Student: The target is a tail fiber protein from an unclassified Vequintavirinae phage, possibly just one domain of it: MSYFFSPETGTFLPGELRDMYEGAGSWPLDSFLISDDIYQAYSITPPPDKKLGAGDDGMPAWVDKEEKSSEELEYLAIKRVGKETDRALKELQVIQISVELGEPEQGDEQRILELKRYINTLRKINRQPAYPAKIIWPEYP

The starting design is a 65-residue minibinder: SERLRERAEKVLERLIELAEFANEYRNGDEDAEEIAEKYGMDYEEADEQFEEAMKEFKELLKELE

Co-folded model of the target and the binder:
């Protein structure tokens, strides 16, 4: 399989899919063929706070992510709180239906407590001293 | 046949999706966990699925010749 790199977009593109990308008008004009060794070196999870981009020589490199404003960071935090709260509420709701029907299962009471504590931690996420710049997220129980 | 062509088109669409996932995961400003949630898989899973789908796509193209 052959891979191209576009310094402008900071992306790898499979050569076998070139016709499809060109048909959609999305094949970057600055794309060039790279060695498989270079592709493999950057086909991993980026280091923390880094993203794939172009180095000074136009080759793949780990570059700093664009700095986000406090407003953007707070928006993302609120979005994540909402999503994780909904996830926990959906699981909690299912368990509560079984309890309301008089059909609880072993461990339900403990699971309800865990989910409620998770939700309550999320509700207070903005009280962390480094919020929204640095947030310690609870793990889903 | 028409059945083979329809299959090749579905596999190609899947390949594009997986390539887009891999690029968002590597070069996006978004959190890697958020990207994995959007696509419902982690990076290793997507990489394996891409390799398998590419092999299938190449085989289908040979049969359509």
């Amino acid at each position: 399989m052959s891979y191209f790199f576009s310094p402008e977009t900071g992306t790898f593109l499979p050569g076998e899919l070139r016709d499809m990308y060109e048909g959609a008008g999305s094949w970057p004009l600055d794309s060039f063929l790279i060695s498989d060794d270079i592709y493999q070196a950057y086909s991993i999870t980026p280091p923390p706070d880094k993203k794939l981009g172009a180095g000074d020589d136009g080759m793949p490199a780990w570059v700093d992510k664009e700095e986000k404003s406090s407003e953007e960071l707070e928006y993302l935090a609120i979005k994540r709180v909402g999503k994780e709260t909904d996830r926990a509420l959906k699981e909690l709701q299912v368990i509560q239906i079984s309890v309301e029907l008089g059909e609880p299962e072993q461990g339900d009471e403990q699971r309800i407590l865990e989910l409620k504590r998770y939700i309550n931690t999320l509700r207070k996420i903005n009280r962390q001293p480094a919020y929204p710049a640095k947030i310690i997220w609870p793990e889903y129980p | 046949s028409e059945r083979l062509r329809e299959r090749a088109e579905k596999v190609l669409e899947r390949l594009i999706e997986l390539a887009e996932f891999a690029n968002e995961y590597r070069n996006g400003d978004e959190d890697a966990e958020e990207i994995a949630e959007k696509y419902g898989m982690d990076y290793e899973e997507a990489d394996e699925q891409f390799e398998e789908a590419m092999k299938e796509f190449k085989e289908l193209l040979k049969e359509l010749e």

How does it sit?

Tutor: All structures and binding effects here are computed, and none has been checked by experiment. The binder's first helix lies against target Pro14, Leu17, Met20 and Tyr21, and ends by hydrogen bonding to the target's backbone. The following loop and second helix meet charged residues, including target Lys51 and Lys83. The third helix runs from target Ser43 to Glu16.

Student: What does Asp47→Arg do?

Tutor: Asp47, in the third helix, has no stable contact with the target. With arginine, predicted affinity is far higher, and this becomes the parent sequence. Arg47 only grazes target Ser43, but binder Arg26 now rests against that serine, and binder Asp29 against target Lys51 and Glu66. Removing the carboxylate may let the surrounding interface settle.

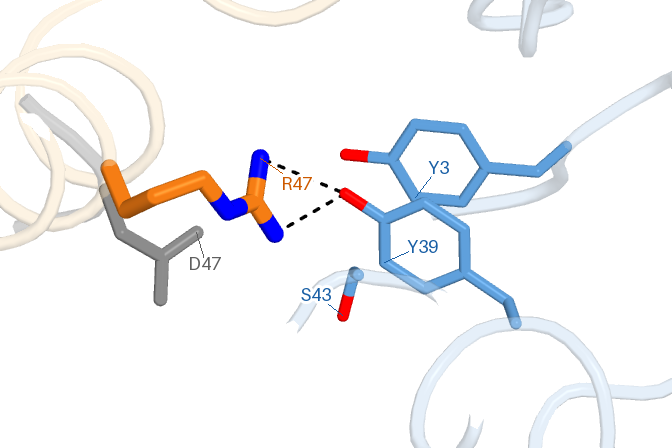
Asp47→Arg, with the old side chain gray, the new one orange, and target Tyr3, Tyr39 and Ser43 blue. Each close-up shows one of several predicted models, with close polar atoms joined by dashes; the text follows the consensus of the predictions, so the two can differ.

Student: And Arg47→Phe at the same position?

Tutor: This replaces the arginine that grazes target Ser43, and computed binding goes down sharply. The ring lies against Ser43, but binder Arg26 loses its contact there and binder Tyr43 loses a hydrogen bond to that serine's backbone. A rigid ring probably displaces its neighbors, and Arg47 stays.

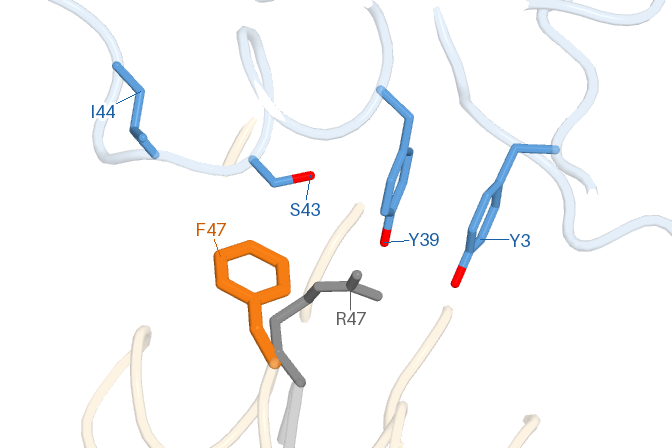
Arg47→Phe beside target Tyr3, Tyr39, Ser43 and Ile44.

Student: What about Leu12→Gly/Asp31→Glu?

Tutor: Leu12, in the first helix, rests on target Met20, while Asp31 in the loop skims target Lys65 and Lys68. The pair outperforms the parent sequence in silico and is carried forward. Gly12 hardly reaches Met20, and Glu31 sits near the like-charged target Asp49, so neither explains the gain directly. New contacts elsewhere may, including binder Ile16 with target Tyr21 and binder Asn27 with target Leu52, but neither substitution can be credited alone.

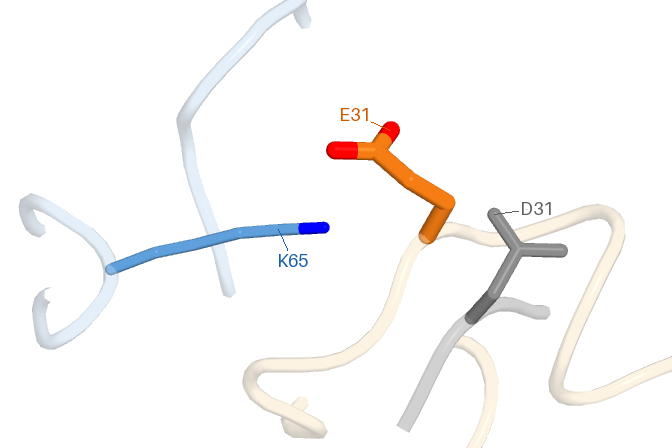
Asp31→Glu shown with target Lys65.

Student: How does Asn27→Arg fare?

Tutor: Asn27 ends the first helix, hydrogen bonding to the backbone of target Thr9 and Gly10 and touching Leu52. The calculation disfavors arginine. It lies along target Gly10 and Thr11 without those bonds, and binder Asp29 loses its salt bridge to target Lys51. The short amide seems to fit this backbone in a way a long side chain cannot.

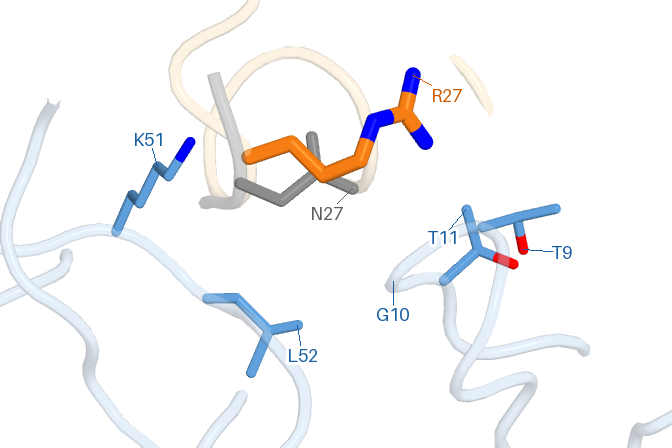
Asn27→Arg among target Thr9, Gly10, Thr11, Lys51 and Leu52.

Student: What happens with Tyr43→Phe?

Tutor: Binder Tyr43, in the third helix, sits against target Ser43 and Ile44 and hydrogen bonds to the serine's backbone. Phenylalanine is inferior by the score. Its ring still touches both residues, but the hydrogen bond is gone, which suggests the hydroxyl matters.

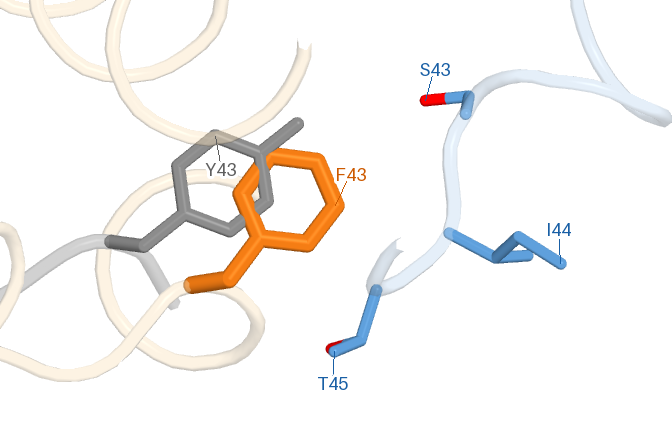
Tyr43→Phe next to target Ser43, Ile44 and Thr45.

Student: And Tyr43→Glu?

Tutor: The parent sequence still has tyrosine on target Ser43 and Ile44, and against it predicted affinity is lower. Glutamate makes no lasting contact, and binder Arg47 loses a hydrogen bond it has by now formed with the Ser43 backbone. Polarity alone apparently cannot replace a ring that holds a hydrogen bond donor in place.

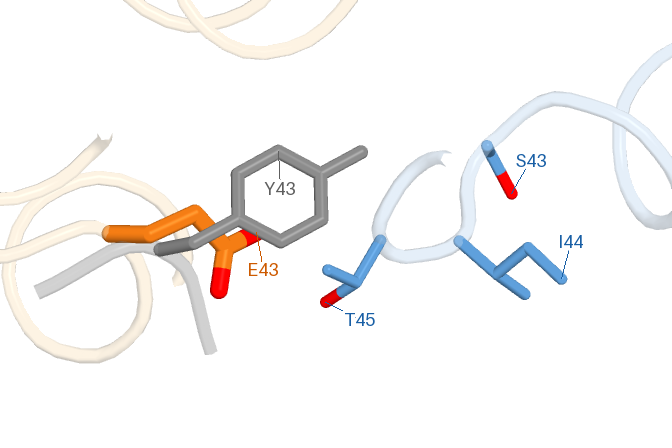
Tyr43→Glu with target Ser43, Ile44 and Thr45.

Student: What comes of Ala19→Met?

Tutor: Ala19, in the first helix, only brushes target Tyr21. Computed binding goes up, and methionine joins the parent sequence. Met19 reaches target Pro14, as binder Met54 now does too, although binder Tyr25 loses its hydrogen bond to target Thr45. The longer nonpolar side chain probably fills space beside the proline ring.

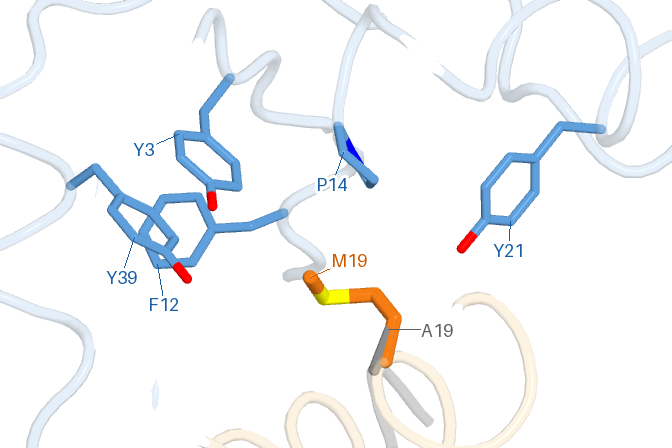
Ala19→Met amid target Tyr3, Phe12, Pro14, Tyr21 and Tyr39.

Student: How about Lys58→Met?

Tutor: Lys58, in the third helix, leans on target Glu16. Predicted affinity is about the same, so lysine stays. Met58 leans on the same glutamate, suggesting that a positive charge adds little here.

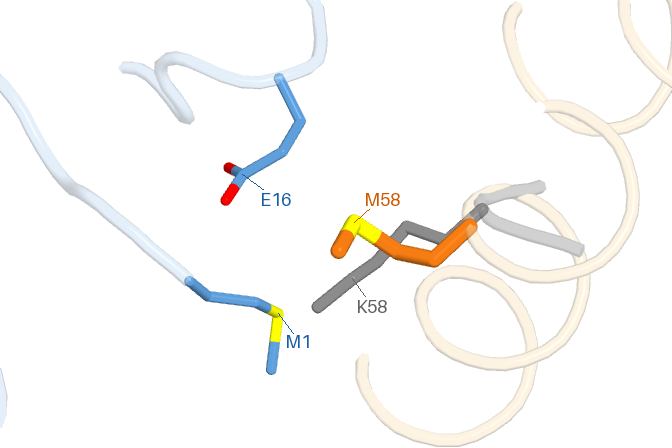
Lys58→Met near target Met1 and Glu16.

Student: What does Phe57→Asp do?

Tutor: Phe57, next door, covers target Glu16, Leu17 and Met20. The substitution underperforms in silico. Aspartate holds none of those contacts, and binder Met54 comes away from target Pro14 and Leu17. A small acid is likely a poor match for a greasy patch bordered by a glutamate.

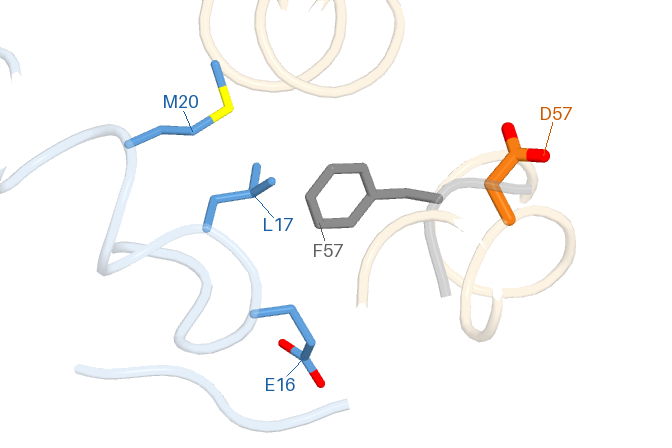
Phe57→Asp facing target Glu16, Leu17 and Met20.

Student: And the trial with Glu34→Asp?

Tutor: Glu34, in the second helix, just reaches target Leu76. The two designs are level by the score, and the parent sequence stands. The shorter Asp34 has no regular partner, so that light touch seems dispensable.

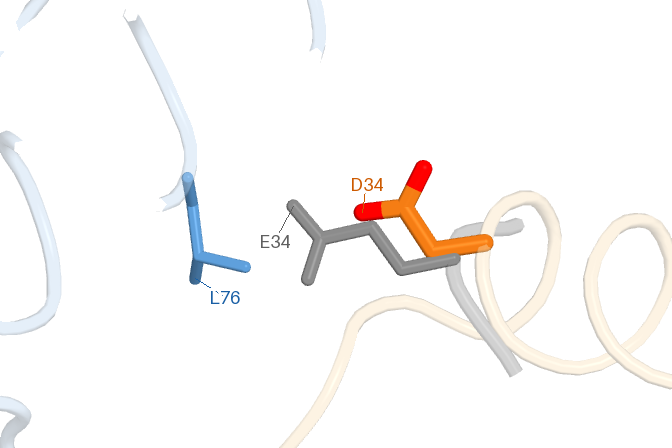
Glu34→Asp shown with target Leu76.

Student: What if two earlier substitutions are combined, as Asn27→Arg/Tyr43→Phe?

Tutor: Asn27 bonds to the backbone of target Thr9 and Gly10, and Tyr43 to that of target Ser43. The combination is disfavored by the calculation. Arg27 lies on target Gly10 and Thr11, and Phe43 on target Ile44 and Thr45, with those bonds missing. Binder Asp29 again loses its salt bridge, and a new one between binder Glu34 and target Lys79 apparently cannot compensate.

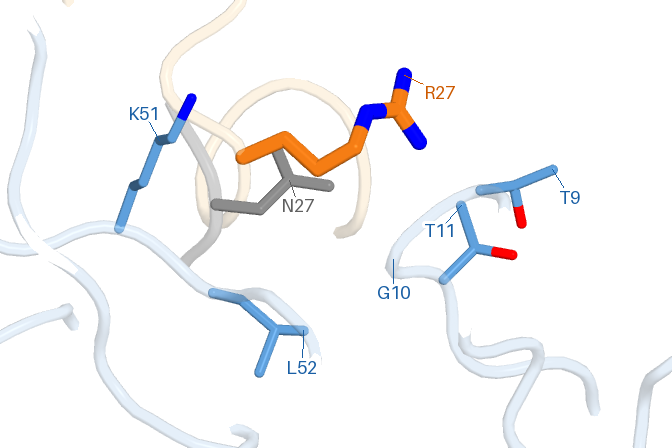
Asn27→Arg in the combined trial, with target Thr9, Gly10, Thr11, Lys51 and Leu52.

Student: How does Asn27→Asp compare?

Tutor: Asn27 has its backbone bonds and also nestles against target Gly10 and Leu52. With aspartate, predicted affinity is far lower. Asp27 merely brushes target Lys51, and binder Asp29 loses its links to target Lys51 and Glu66. Aspartate matches asparagine in size but lacks its hydrogen bond donor, which the target's backbone carbonyls probably require.

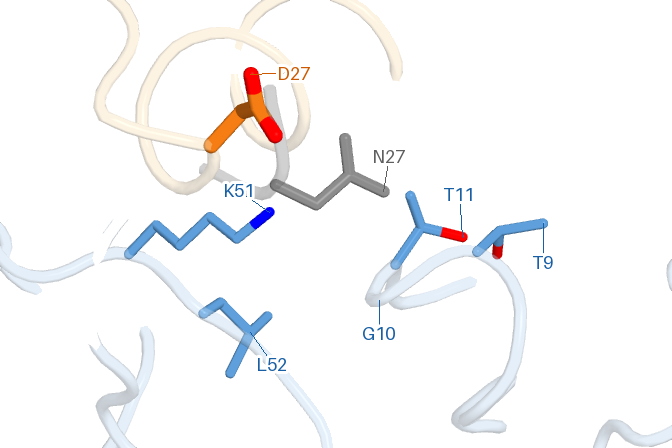
Asn27→Asp among target Thr9, Gly10, Thr11, Lys51 and Leu52.

Student: What about Glu13→Lys?

Tutor: Glu13, in the first helix, makes glancing contact with target Met20. Computed binding is essentially unchanged, and glutamate remains. Lys13 touches Met20 just as lightly, so this position seems too peripheral for its charge to matter.

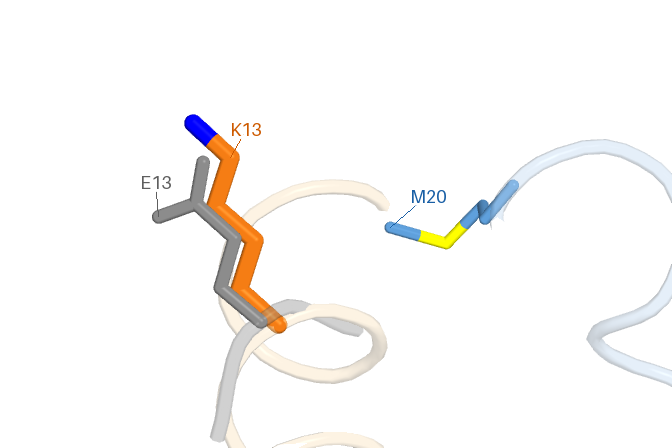
Glu13→Lys beside target Met20.

Student: And Leu15→Ile/Glu33→Ala?

Tutor: Leu15, in the first helix, sits against target Leu17, while Glu33 in the second has no stable partner in the parent sequence. The pair performs about equally in silico and is not kept. Ile15 preserves the Leu17 contact and Ala33 stays unengaged. Binder Ile16 gains contact with Leu17 and binder Tyr25 bonds to target Thr45 again, without evident benefit.

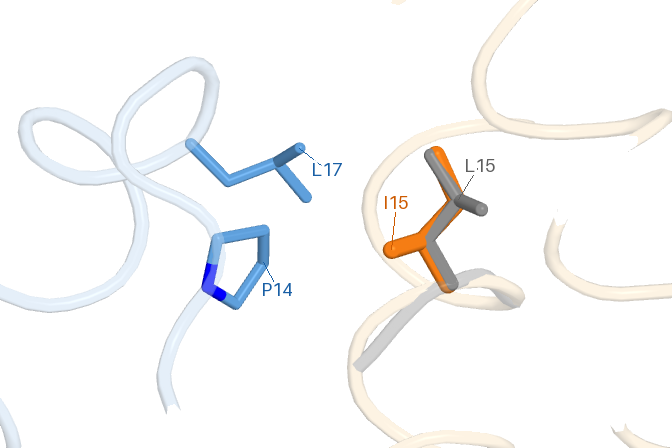
Leu15→Ile near target Pro14 and Leu17, with the old binder laid onto the new pose.

Student: What happens with Arg47→Met?

Tutor: Arg47 hydrogen bonds to the backbone of target Ser43. The calculation has no real preference, so arginine stays. Met47 gives up that bond and only skims target Tyr39, implying that neither the bond nor the charge is essential. Given aspartate and phenylalanine, the position probably suits a long, flexible side chain that is not acidic.

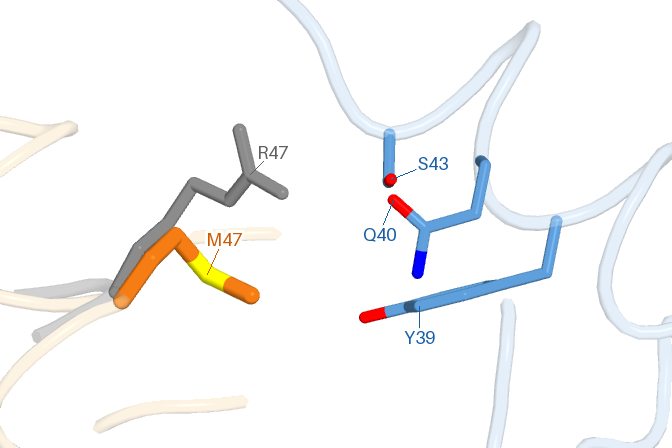
Arg47→Met with target Tyr39, Gln40 and Ser43.

Student: How does Arg26→Lys/Glu31→Leu do?

Tutor: Arg26, late in the first helix, lies against target Phe12, Ser43 and Leu52 and pairs backbone to backbone with Leu52. Glu31 is near target Asp49. This variant is inferior by the score. Lys26 keeps the Phe12 and Leu52 contacts but trades target Ser43 for Pro46 and the Tyr42 backbone, while Leu31 finds no partner. Binder Asp29 switches its salt bridge from target Lys51 to Lys68. That rearrangement may be the cost, though either substitution could be responsible.

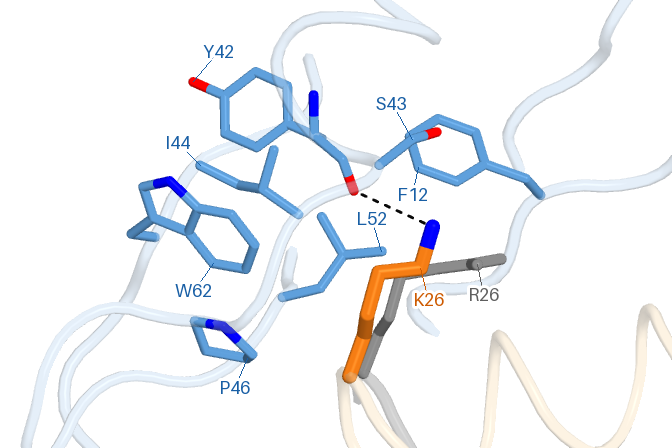
Arg26→Lys among target Phe12, Tyr42, Ser43, Pro46 and Leu52.

Student: Which design comes out best overall?

Tutor: The one carrying Leu12→Gly/Ala19→Met/Asp31→Glu/Asp47→Arg, which has a confidently modeled interface and far higher predicted affinity than the start: SERLRERAEKVGERLIELMEFANEYRNGDEEAEEIAEKYGMDYEEAREQFEEAMKEFKELLKELE

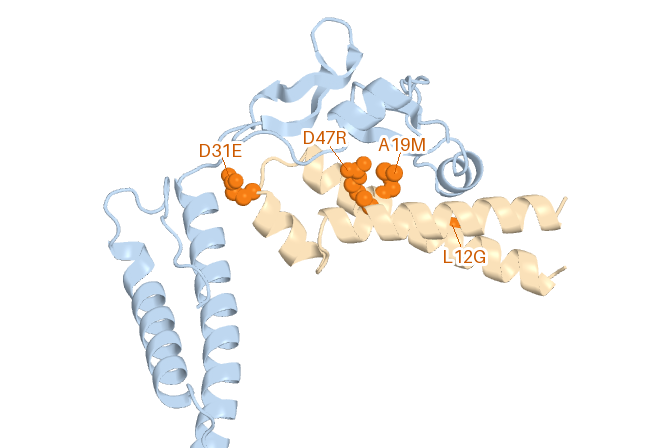
The final complex, with the target pale blue, the binder pale orange, and side chains that differ from the start as orange spheres.

Student: So what does this target want from a binder?

Tutor: The predictions favor well-placed hydrogen bonds to its backbone: an amide at binder position 27 for target Thr9 and Gly10, and tyrosine at 43 for target Ser43. Binder Asn23, Arg26 and Asp29 also carry the interface, though none is varied alone, and every variant that breaks the salt bridge from Asp29 to target Lys51 underperforms in silico.

They also favor nonpolar cover for target Pro14, Leu17 and Met20, with methionine at binder position 19 and phenylalanine at 57, supported by Met54. Position 47 does best with a long, flexible residue such as arginine or methionine, while 13, 15, 33, 34 and 58 tolerate the substitutions tried. The calculation disfavors acids at 27, 43, 47 and 57, arginine at 27, and phenylalanine at 43 or 47.